# Stepwise replacements in a nanobody designed against rpabc1

The target is DNA-directed RNA polymerases I, II, and III subunit rpabc1 from Dictyostelium discoideum.

Target sequence: MEDINRLLQIRKTVLQMLSDREYIITAYEQEYPRESFVSRENLTMYCVKKDDPTDSIYVFFPDTPKVGVTQIKKYVDIMKDRQANRAIIVVQQNITPFAKQALAEFSQEKKITLEQFNEAELLVNITHHQLVPKHILLTKEEKLELLTRYKMKESQLPRIQTNDPVARYYGLSRGHVVKIVRPSETAGRYITYRLCV

Starting nanobody, numbered sequentially along the chain: QVQLQESGGGLVQAGGSLRLSCAASGFTGDIYAMGWYRQAPGKEREFVAAIIGDDYITYADSVKGRFTISRDNAKNTVYLQMNSLKPEDTAVYYCAAIIRIGRLKKLYWGQGTQVTVSS

Co-folded model of the target and the binder:
């Protein structure tokens, strides 16, 4: 039997992450009674974006410890049937390079976004760590305004990798710009920007 | 089979008002969200307003303060009160609903109703 306390902590981190990505967390998604637990698959979540409810995300919790191409295809089929454009798969064990390649191929073929997290990565919320500053994703308009104001090309911005833990937390794609706000003893705060690559 | 039936479109002069309705039927699950999108000729469909979950209401910036979304849960119906209409509000307005069937949710669209705002 699963350690339900551990799973509920992982679920809590996922809800915080979805909220920080500007998804709406309804009361139904917020509350999960311990007594309701049947299996990992019953932890499945669905949320929509605040400013476009057709922009939706599933969070899947596979029952199988080792997730392969077959299970990934099952989730892709669900997403197609339900018209969801993004999913997070919370895996018990790291997936193989072969399965990771399958995620990328399905994403490109079906024009959807598939993310995966090892459940161990979600036991704590990394953005609550003292050393992780506040990150704010810029809109397309805000990005353009930034580049125009400073007369910069995006290639001149410092970079953040797509595999950076913070970039993964916010679900950043190549081309996104993130504003980083740090405390400063002299100015009250210090602001920098990074281009996701 | 799920059906979304829109009504209330028509022609109105600028500054006028219209009220759209959309009734959902043909399902045995719960409604997760209902809302409105619109599509003007030659443009992509854009978000207008939605009610998500129990009482989360969201509006596109272009309609805030002029449009009000509401619902009648007993009738599975959502309403869009459109006030202070402008010619740029002219579009086909589509009802959208996300309905929970079992553990999974699915998006459904209505056929659309024309709203025309004349100068």
């Amino acid at each position: 039997m699963e350690d339900i306390n551990r799973l509920l902590q992982i679920r809590k981190t996922v809800l915080q992450m979805l909220s920080d990505r500007e998804y709406i967390i309804t009361a139904y998604e917020q509350e999960y009674p311990r007594e309701s637990f049947v299996s990992r698959e019953n932890l499945t979540m669905y949320c929509v974006k605040k400013d476009d409810p057709t922009d939706s995300i599933y969070v899947f919790f596979p029952d199988t410890p080792k997730v392969g191409v077959t299970q990934i295809k099952k989730y892709v089929d669900i997403m197609k049937d339900r018209q969801a454009n993004r999913a997070i798969i919370v895996v018990q064990q790291n997936i193989t390079p072969f399965a990771k390649q399958a995620l990328a191929e399905f994403s490109q073929e079906k024009k959807i976004t598939l993310e995966q997290f090892n459940e161990a990565e979600l036991l704590v919320n990394i953005t609550h760590h003292q050393l992780v500053p506040k990150h704010i994703l810029l809109t397309k308009e805000e990005k353009l305004e930034l580049l125009t104001r400073y007369k910069m090309k995006e290639s001149q911005l410092p970079r953040i990798q797509t595999n950076d833990p913070v970039a993964r937390y916010y679900g950043l794609s190549r081309g996104h710009v993130v504003k980083i706000v740090r405390p400063s003893e002299t100015a009250g705060r210090y602001i920098t920007y990074r281009l996701c690559v | 089979q799920v059906q979304l039936q829109e009504s209330g479109g028509g022609l109105v002069q600028a500054g006028g008002s219209l009220r759209l309705s959309c009734a959902a039927s043909g399902f045995t699950g719960d409604i997760y969200a209902m809302g409105w999108y619109r599509q003007a000729p030659g443009k992509e469909r854009e978000f207008v307003a939605a009610i998500i979950g129990d009482d989360y209401i969201t509006y596109a910036d272009s309609v805030k303060g002029r449009f009000t979304i509401s619902r009648d849960n007993a009738k599975n119906t959502v309403y869009l009160q459109m006030n202070s209409l402008k010619p740029e509000d002219t579009a086909v307005y589509y009802c959208a609903a996300i309905i929970r069937i079992g553990r999974l949710k699915k998006l459904y669209w209505g056929q659309g109703t024309q709203v025309t705002v004349s100068s």

All structures and binding effects described here are predicted by computation, and none has been measured.

## 1. K105P+L107R

Applied to the starting binder, K105P+L107R is predicted to benefit binding, and the variant becomes the incumbent. In CDR3, P105 gives up the lysine's salt bridge to target E29, which binder R100 takes over. It keeps the contact with target Y46 and the backbone hydrogen bond to target Y58, and adds packing against that residue and a backbone bond to target R82. Binder R107 trades contacts with target T54 and Q83 for a hydrogen bond to the target P53 backbone. Proline plausibly suits the two aromatic rings, although neither replacement is tested alone.

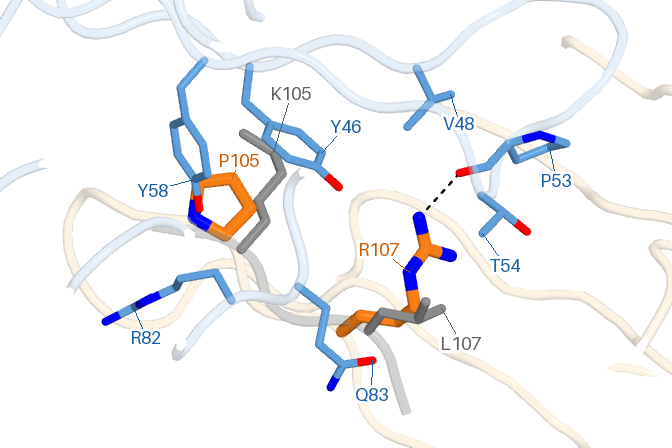
K105P+L107R near target Y46, P53, Y58 and Q83, with old side chains in gray, new ones in orange and target residues in blue. These views use one predicted model apiece and draw its polar contacts as dashes; only those that persist from model to model count as bonds in the text.

## 2. R100G+R103L+L104Y

With R100G+R103L+L104Y in place, predicted binding is about the same as for the incumbent, which is retained. Within CDR3, G100 loses the contact with target Y28 and the salt bridge to target E29, while L103 rests against target E41 instead of bonding to its backbone. Binder Y104 keeps the leucine's contacts, reaches target F60 and hydrogen-bonds to target E41. These gains and losses may cancel.

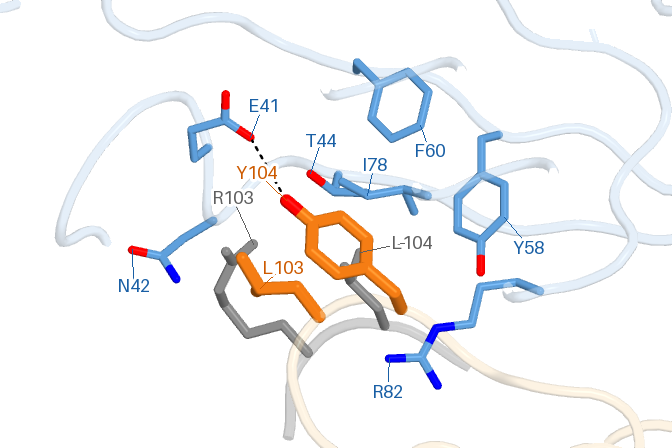
R103L and L104Y beside target E41, Y58, F60, I78 and R82.

## 3. Y32L+I52F

Adding Y32L+I52F is expected to make binding far weaker, so the incumbent stays. In CDR1, Y32 lies against target T26, Y46 and V48 and hydrogen-bonds to the backbone of the last, whereas leucine makes no lasting contact. In CDR2, F52 meets target I24, V48 and P53, just as isoleucine does. Binder Y37 also loses its hydrogen bonds to target T54. The missing tyrosine, crowding by the larger residue at 52, or both could be responsible.

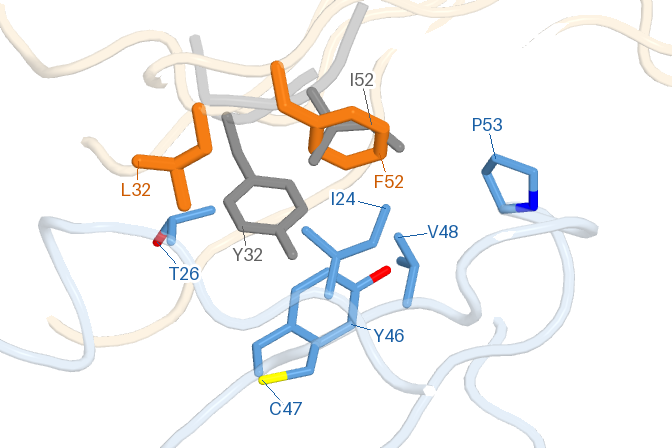
Y32L+I52F with target I24, T26, Y46, V48 and P53.

## 4. A50Y+G53S

The A50Y+G53S variant is predicted to bind worse and is dropped. In CDR2, Y50 presses against target P53, which alanine only grazes, and S53 remains at the fringe of target T26. Binder I52 loses its contact with target V48, and binder Y32 and Y37 each lose a hydrogen bond. One reading is that the bulky tyrosine holds neighboring residues away from the target.

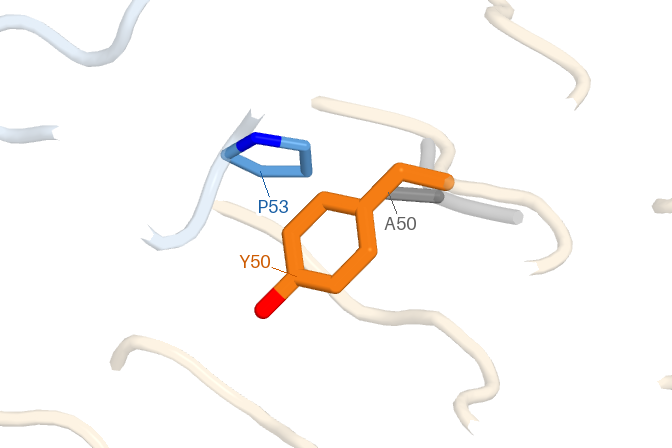
A50Y next to target P53.

## 5. Y32I+Y56Q+T58N

Y32I+Y56Q+T58N makes modelled binding weaker and is not carried forward. Binder I32 only brushes target T26 and Y46, losing the tyrosine's packing and hydrogen bond. In CDR2, Q56 keeps target I24 but releases target K50, while N58 retains the bond to that lysine's backbone and adds packing against it. Removing two aromatic side chains probably costs more than the asparagine returns.

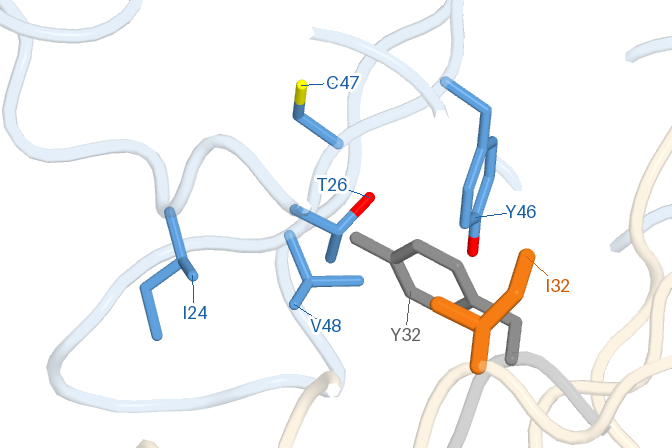
Y32I facing target T26, Y46 and V48.

## 6. I52V

As a result of I52V, a little predicted affinity is gained, and the variant becomes the incumbent. The CDR2 valine, one carbon smaller, still sits against target I24 and V48 but no longer against target P53. No new contact explains the gain; the smaller branched side chain may simply fit this hydrophobic patch more easily.

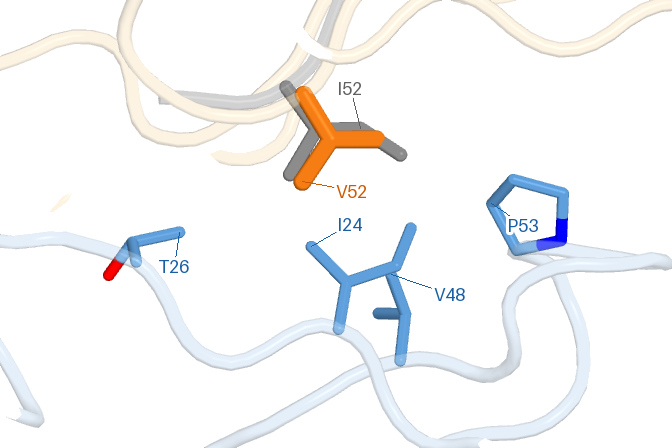
I52V among target I24, T26, V48 and P53.

## 7. D30N+G102P+R107L

Applied to the incumbent, D30N+G102P+R107L is predicted to be slightly beneficial, and all three replacements are carried forward. Restoring binder L107 recovers packing against target T54 and Q83 and the backbone hydrogen bond to the latter. Binder positions 30 (CDR1) and 102 (CDR3) make no persistent target contact before or after, but binder I101 gains a backbone bond to target R82. Proline may help shape the loop, though its share cannot be separated from the others.

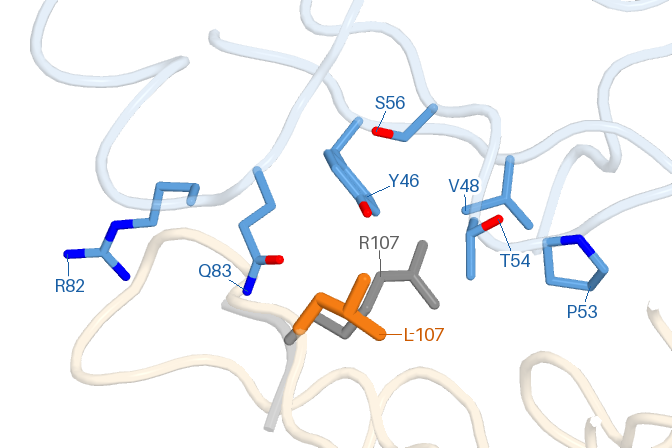
R107L near target P53, T54, R82 and Q83.

## 8. Y32I

With Y32I in place, computed binding is about the same as for the incumbent, which keeps its tyrosine. The CDR1 contacts with target T26, Y46 and V48 disappear, while binder L104 gains one with target I78. The ring's packing thus seems dispensable here, which cautions against blaming position 32 alone for steps 3 and 5. In those steps, however, the tyrosine also has a hydrogen bond to lose, one that this incumbent already lacks.

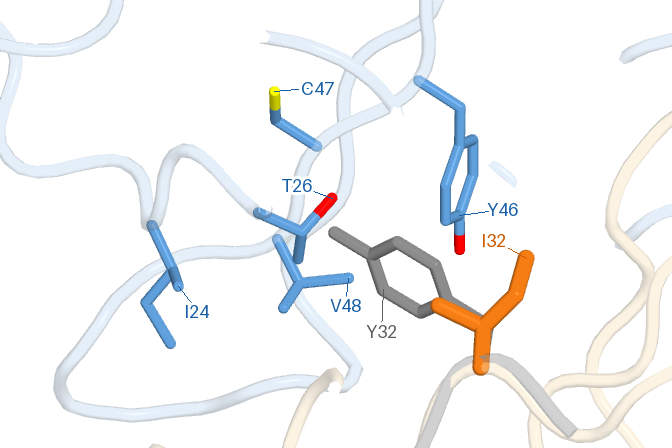
Y32I alongside target I24, T26, Y46 and V48.

## 9. L104D

Adding L104D is expected to weaken binding greatly, and leucine is kept. This CDR3 leucine lies against target Y58 and R82 and forms a backbone hydrogen bond to the arginine. Aspartate exchanges all of this for a salt bridge with target R82, and binder I101 and P105 lose their backbone bonds to the target too. The charge pair apparently cannot replace nonpolar packing that helps seat the loop.

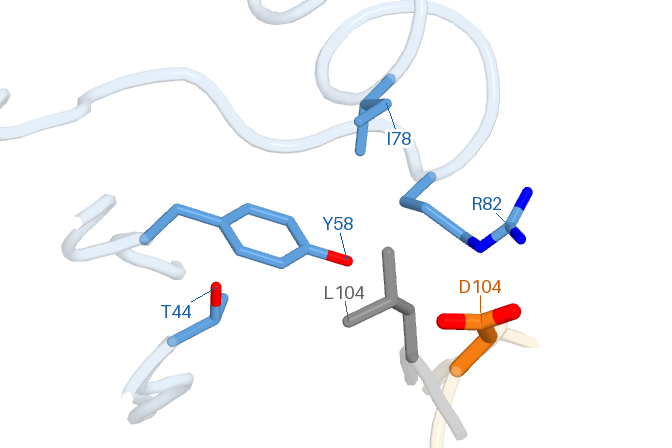
L104D with target T44, Y58, I78 and R82.

## 10. P105M

The P105M variant shows no predicted gain or loss, so proline stays. In CDR3, methionine retains the contact with target Y46 and the backbone hydrogen bond to target Y58, but not the packing against the latter. Binder R100 gains a hydrogen bond to target Y28. Proline itself seems unnecessary when another nonpolar residue preserves the backbone interaction.

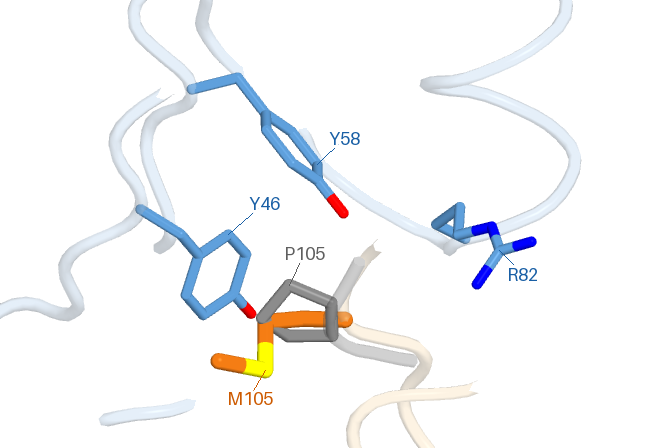
P105M beside target Y46, Y58 and R82.

## 11. L107Q

L107Q makes no appreciable difference to modelled binding, and the incumbent stands. The CDR3 glutamine keeps the leucine's contacts with target T54 and Q83 and adds hydrogen bonds to both their backbones. Those bonds may only repay the cost of stripping water from the amide.

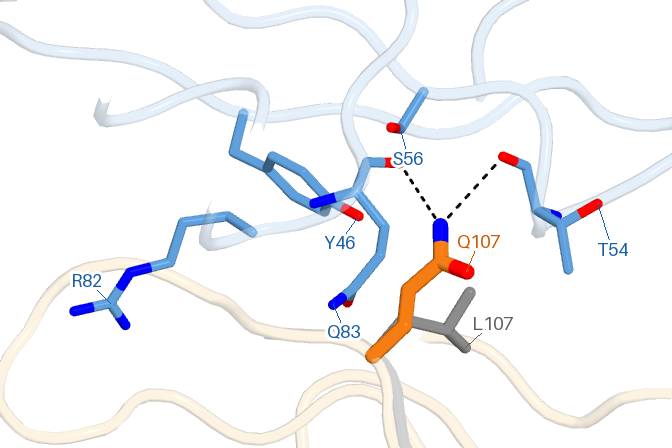
L107Q near target T54, S56 and Q83.

## 12. V52I+R100I+I101P

As a result of V52I+R100I+I101P, much predicted affinity is lost, and the variant is discarded. Binder I52 touches the same residues as valine, and binder I100 still meets target Y28. In CDR3, P101 loses the backbone hydrogen bond to target R82, possibly because proline has no amide hydrogen and restricts the loop. Step 6 suggests only a small cost for V52I, which points to the CDR3 pair without separating the proline from the loss of arginine.

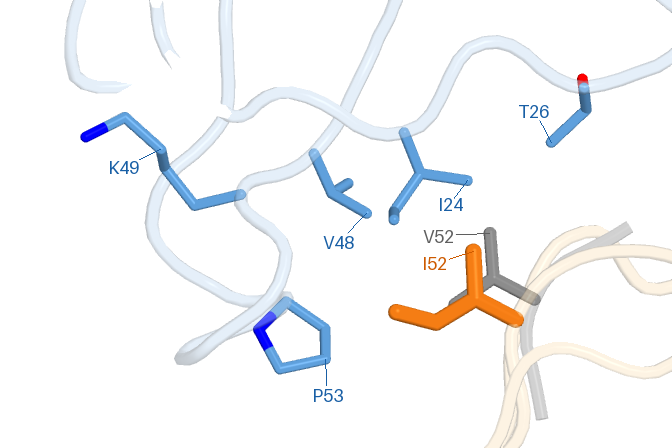
V52I with target I24, V48 and P53.

## 13. T58F+L104Q+P105L

Applied to the incumbent, T58F+L104Q+P105L is predicted to be highly detrimental and is rejected. In CDR2, F58 exchanges a hydrogen bond to the target K50 backbone for packing against target I24, K50, D51 and P53. In CDR3, Q104 loses target Y58 and R82, and L105 keeps only target Y46. The binder shifts on the target, and its framework Y37 loses hydrogen bonds to target D52 and T54. A polar residue at 104 may unseat the loop as in step 9, but the other replacements could also contribute.

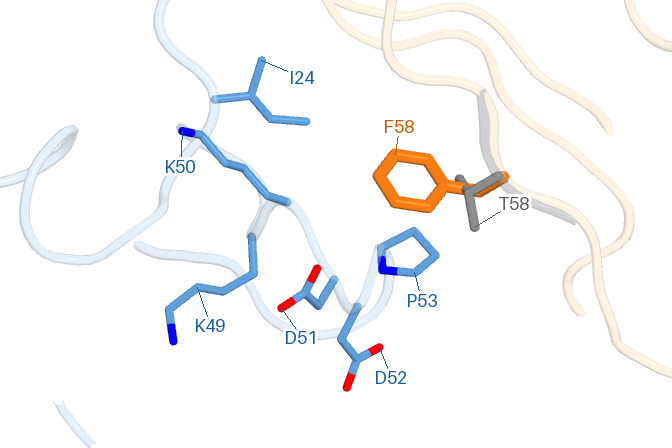
T58F near target I24, K50, D51 and P53, with the old binder superimposed on the new pose.

## 14. A50V+Y56S+K106S

With A50V+Y56S+K106S in place, predicted binding roughly matches that of the incumbent, which is retained. In CDR2, V50 still meets target P53, and S56 keeps target I24 but loses target K50. In CDR3, S106 gives up the salt bridge to target D81 and hydrogen-bonds to target R82. That bond, with new contacts between binder N30 and target Y28, may offset the losses.

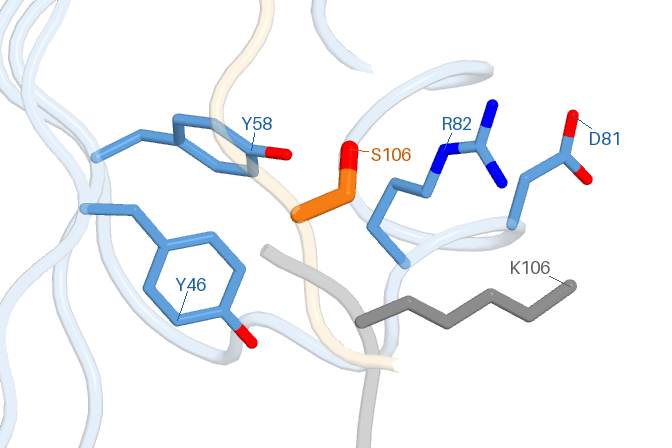
K106S beside target D81 and R82.

## 15. Y56Q

Adding Y56Q is expected to make binding slightly weaker, so tyrosine stays. The CDR2 glutamine keeps target I24 and hydrogen-bonds to the target I25 backbone, but loses target K50, while binder V52 loses target P53. A ring lying against the lysine seems modestly preferable to the added polar bond.

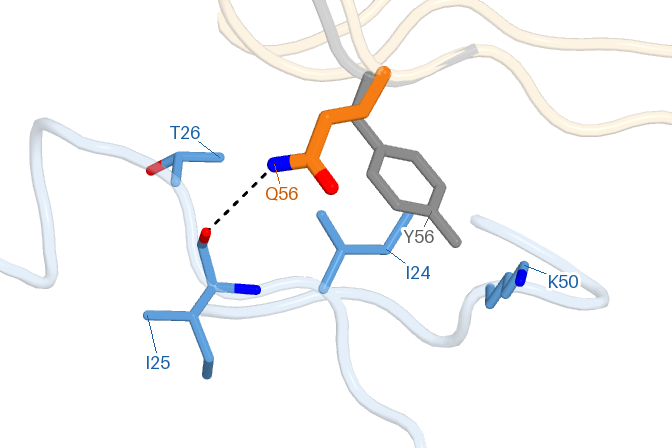
Y56Q with target I24, I25, T26 and K50.

## Final design and target preferences

The best design is the incumbent from step 7, which differs from the start by D30N+I52V+G102P+K105P. It is predicted to bind far better than the starting nanobody, and its interface is modelled with confidence.

Final sequence: QVQLQESGGGLVQAGGSLRLSCAASGFTGNIYAMGWYRQAPGKEREFVAAIVGDDYITYADSVKGRFTISRDNAKNTVYLQMNSLKPEDTAVYYCAAIIRIPRLPKLYWGQGTQVTVSS

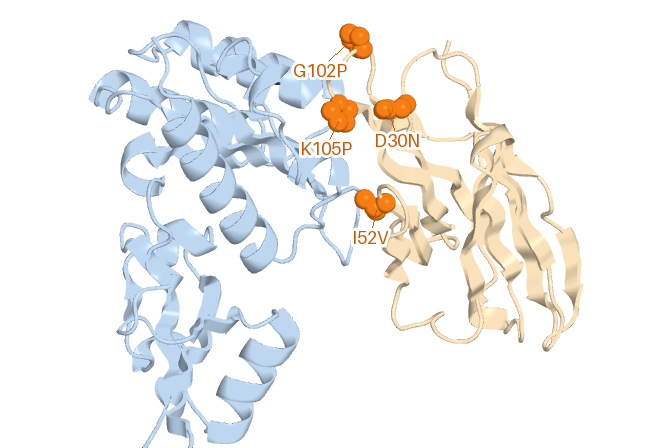
The final complex, with the target in pale blue, the binder in pale orange and side chains that differ from the start as orange spheres.

The predictions favor a CDR3 held to target Y58, R82 and Q83 by backbone hydrogen bonds from binder positions 101, 104, 105 and 107. The clearest side-chain preference is for a large hydrophobic residue at binder 104, where leucine serves and tyrosine is tolerated in combination. Proline or methionine suits binder 105, and leucine or glutamine suits 107. The salt bridge from binder K106 appears replaceable, at least alongside other changes.

Around target I24, V48 and K50 through T54, the predictions favor a compact hydrophobic residue at binder 52, a small one at 50 and, mildly, tyrosine at 56. Binder T58 and the untested framework residues Y37, F47 and W109 complete this surface, while the packing of binder Y32 can be lost from the final design without evident cost.

The predictions argue most directly against aspartate at binder 104, even with a target arginine within reach. Glutamine at 104, proline at 101 and aromatic residues at binder 50, 52 or 58 are also suspect, although each appears only in combination. Extra hydrogen bonds or salt bridges do not reliably improve predicted binding, particularly when they displace nonpolar packing.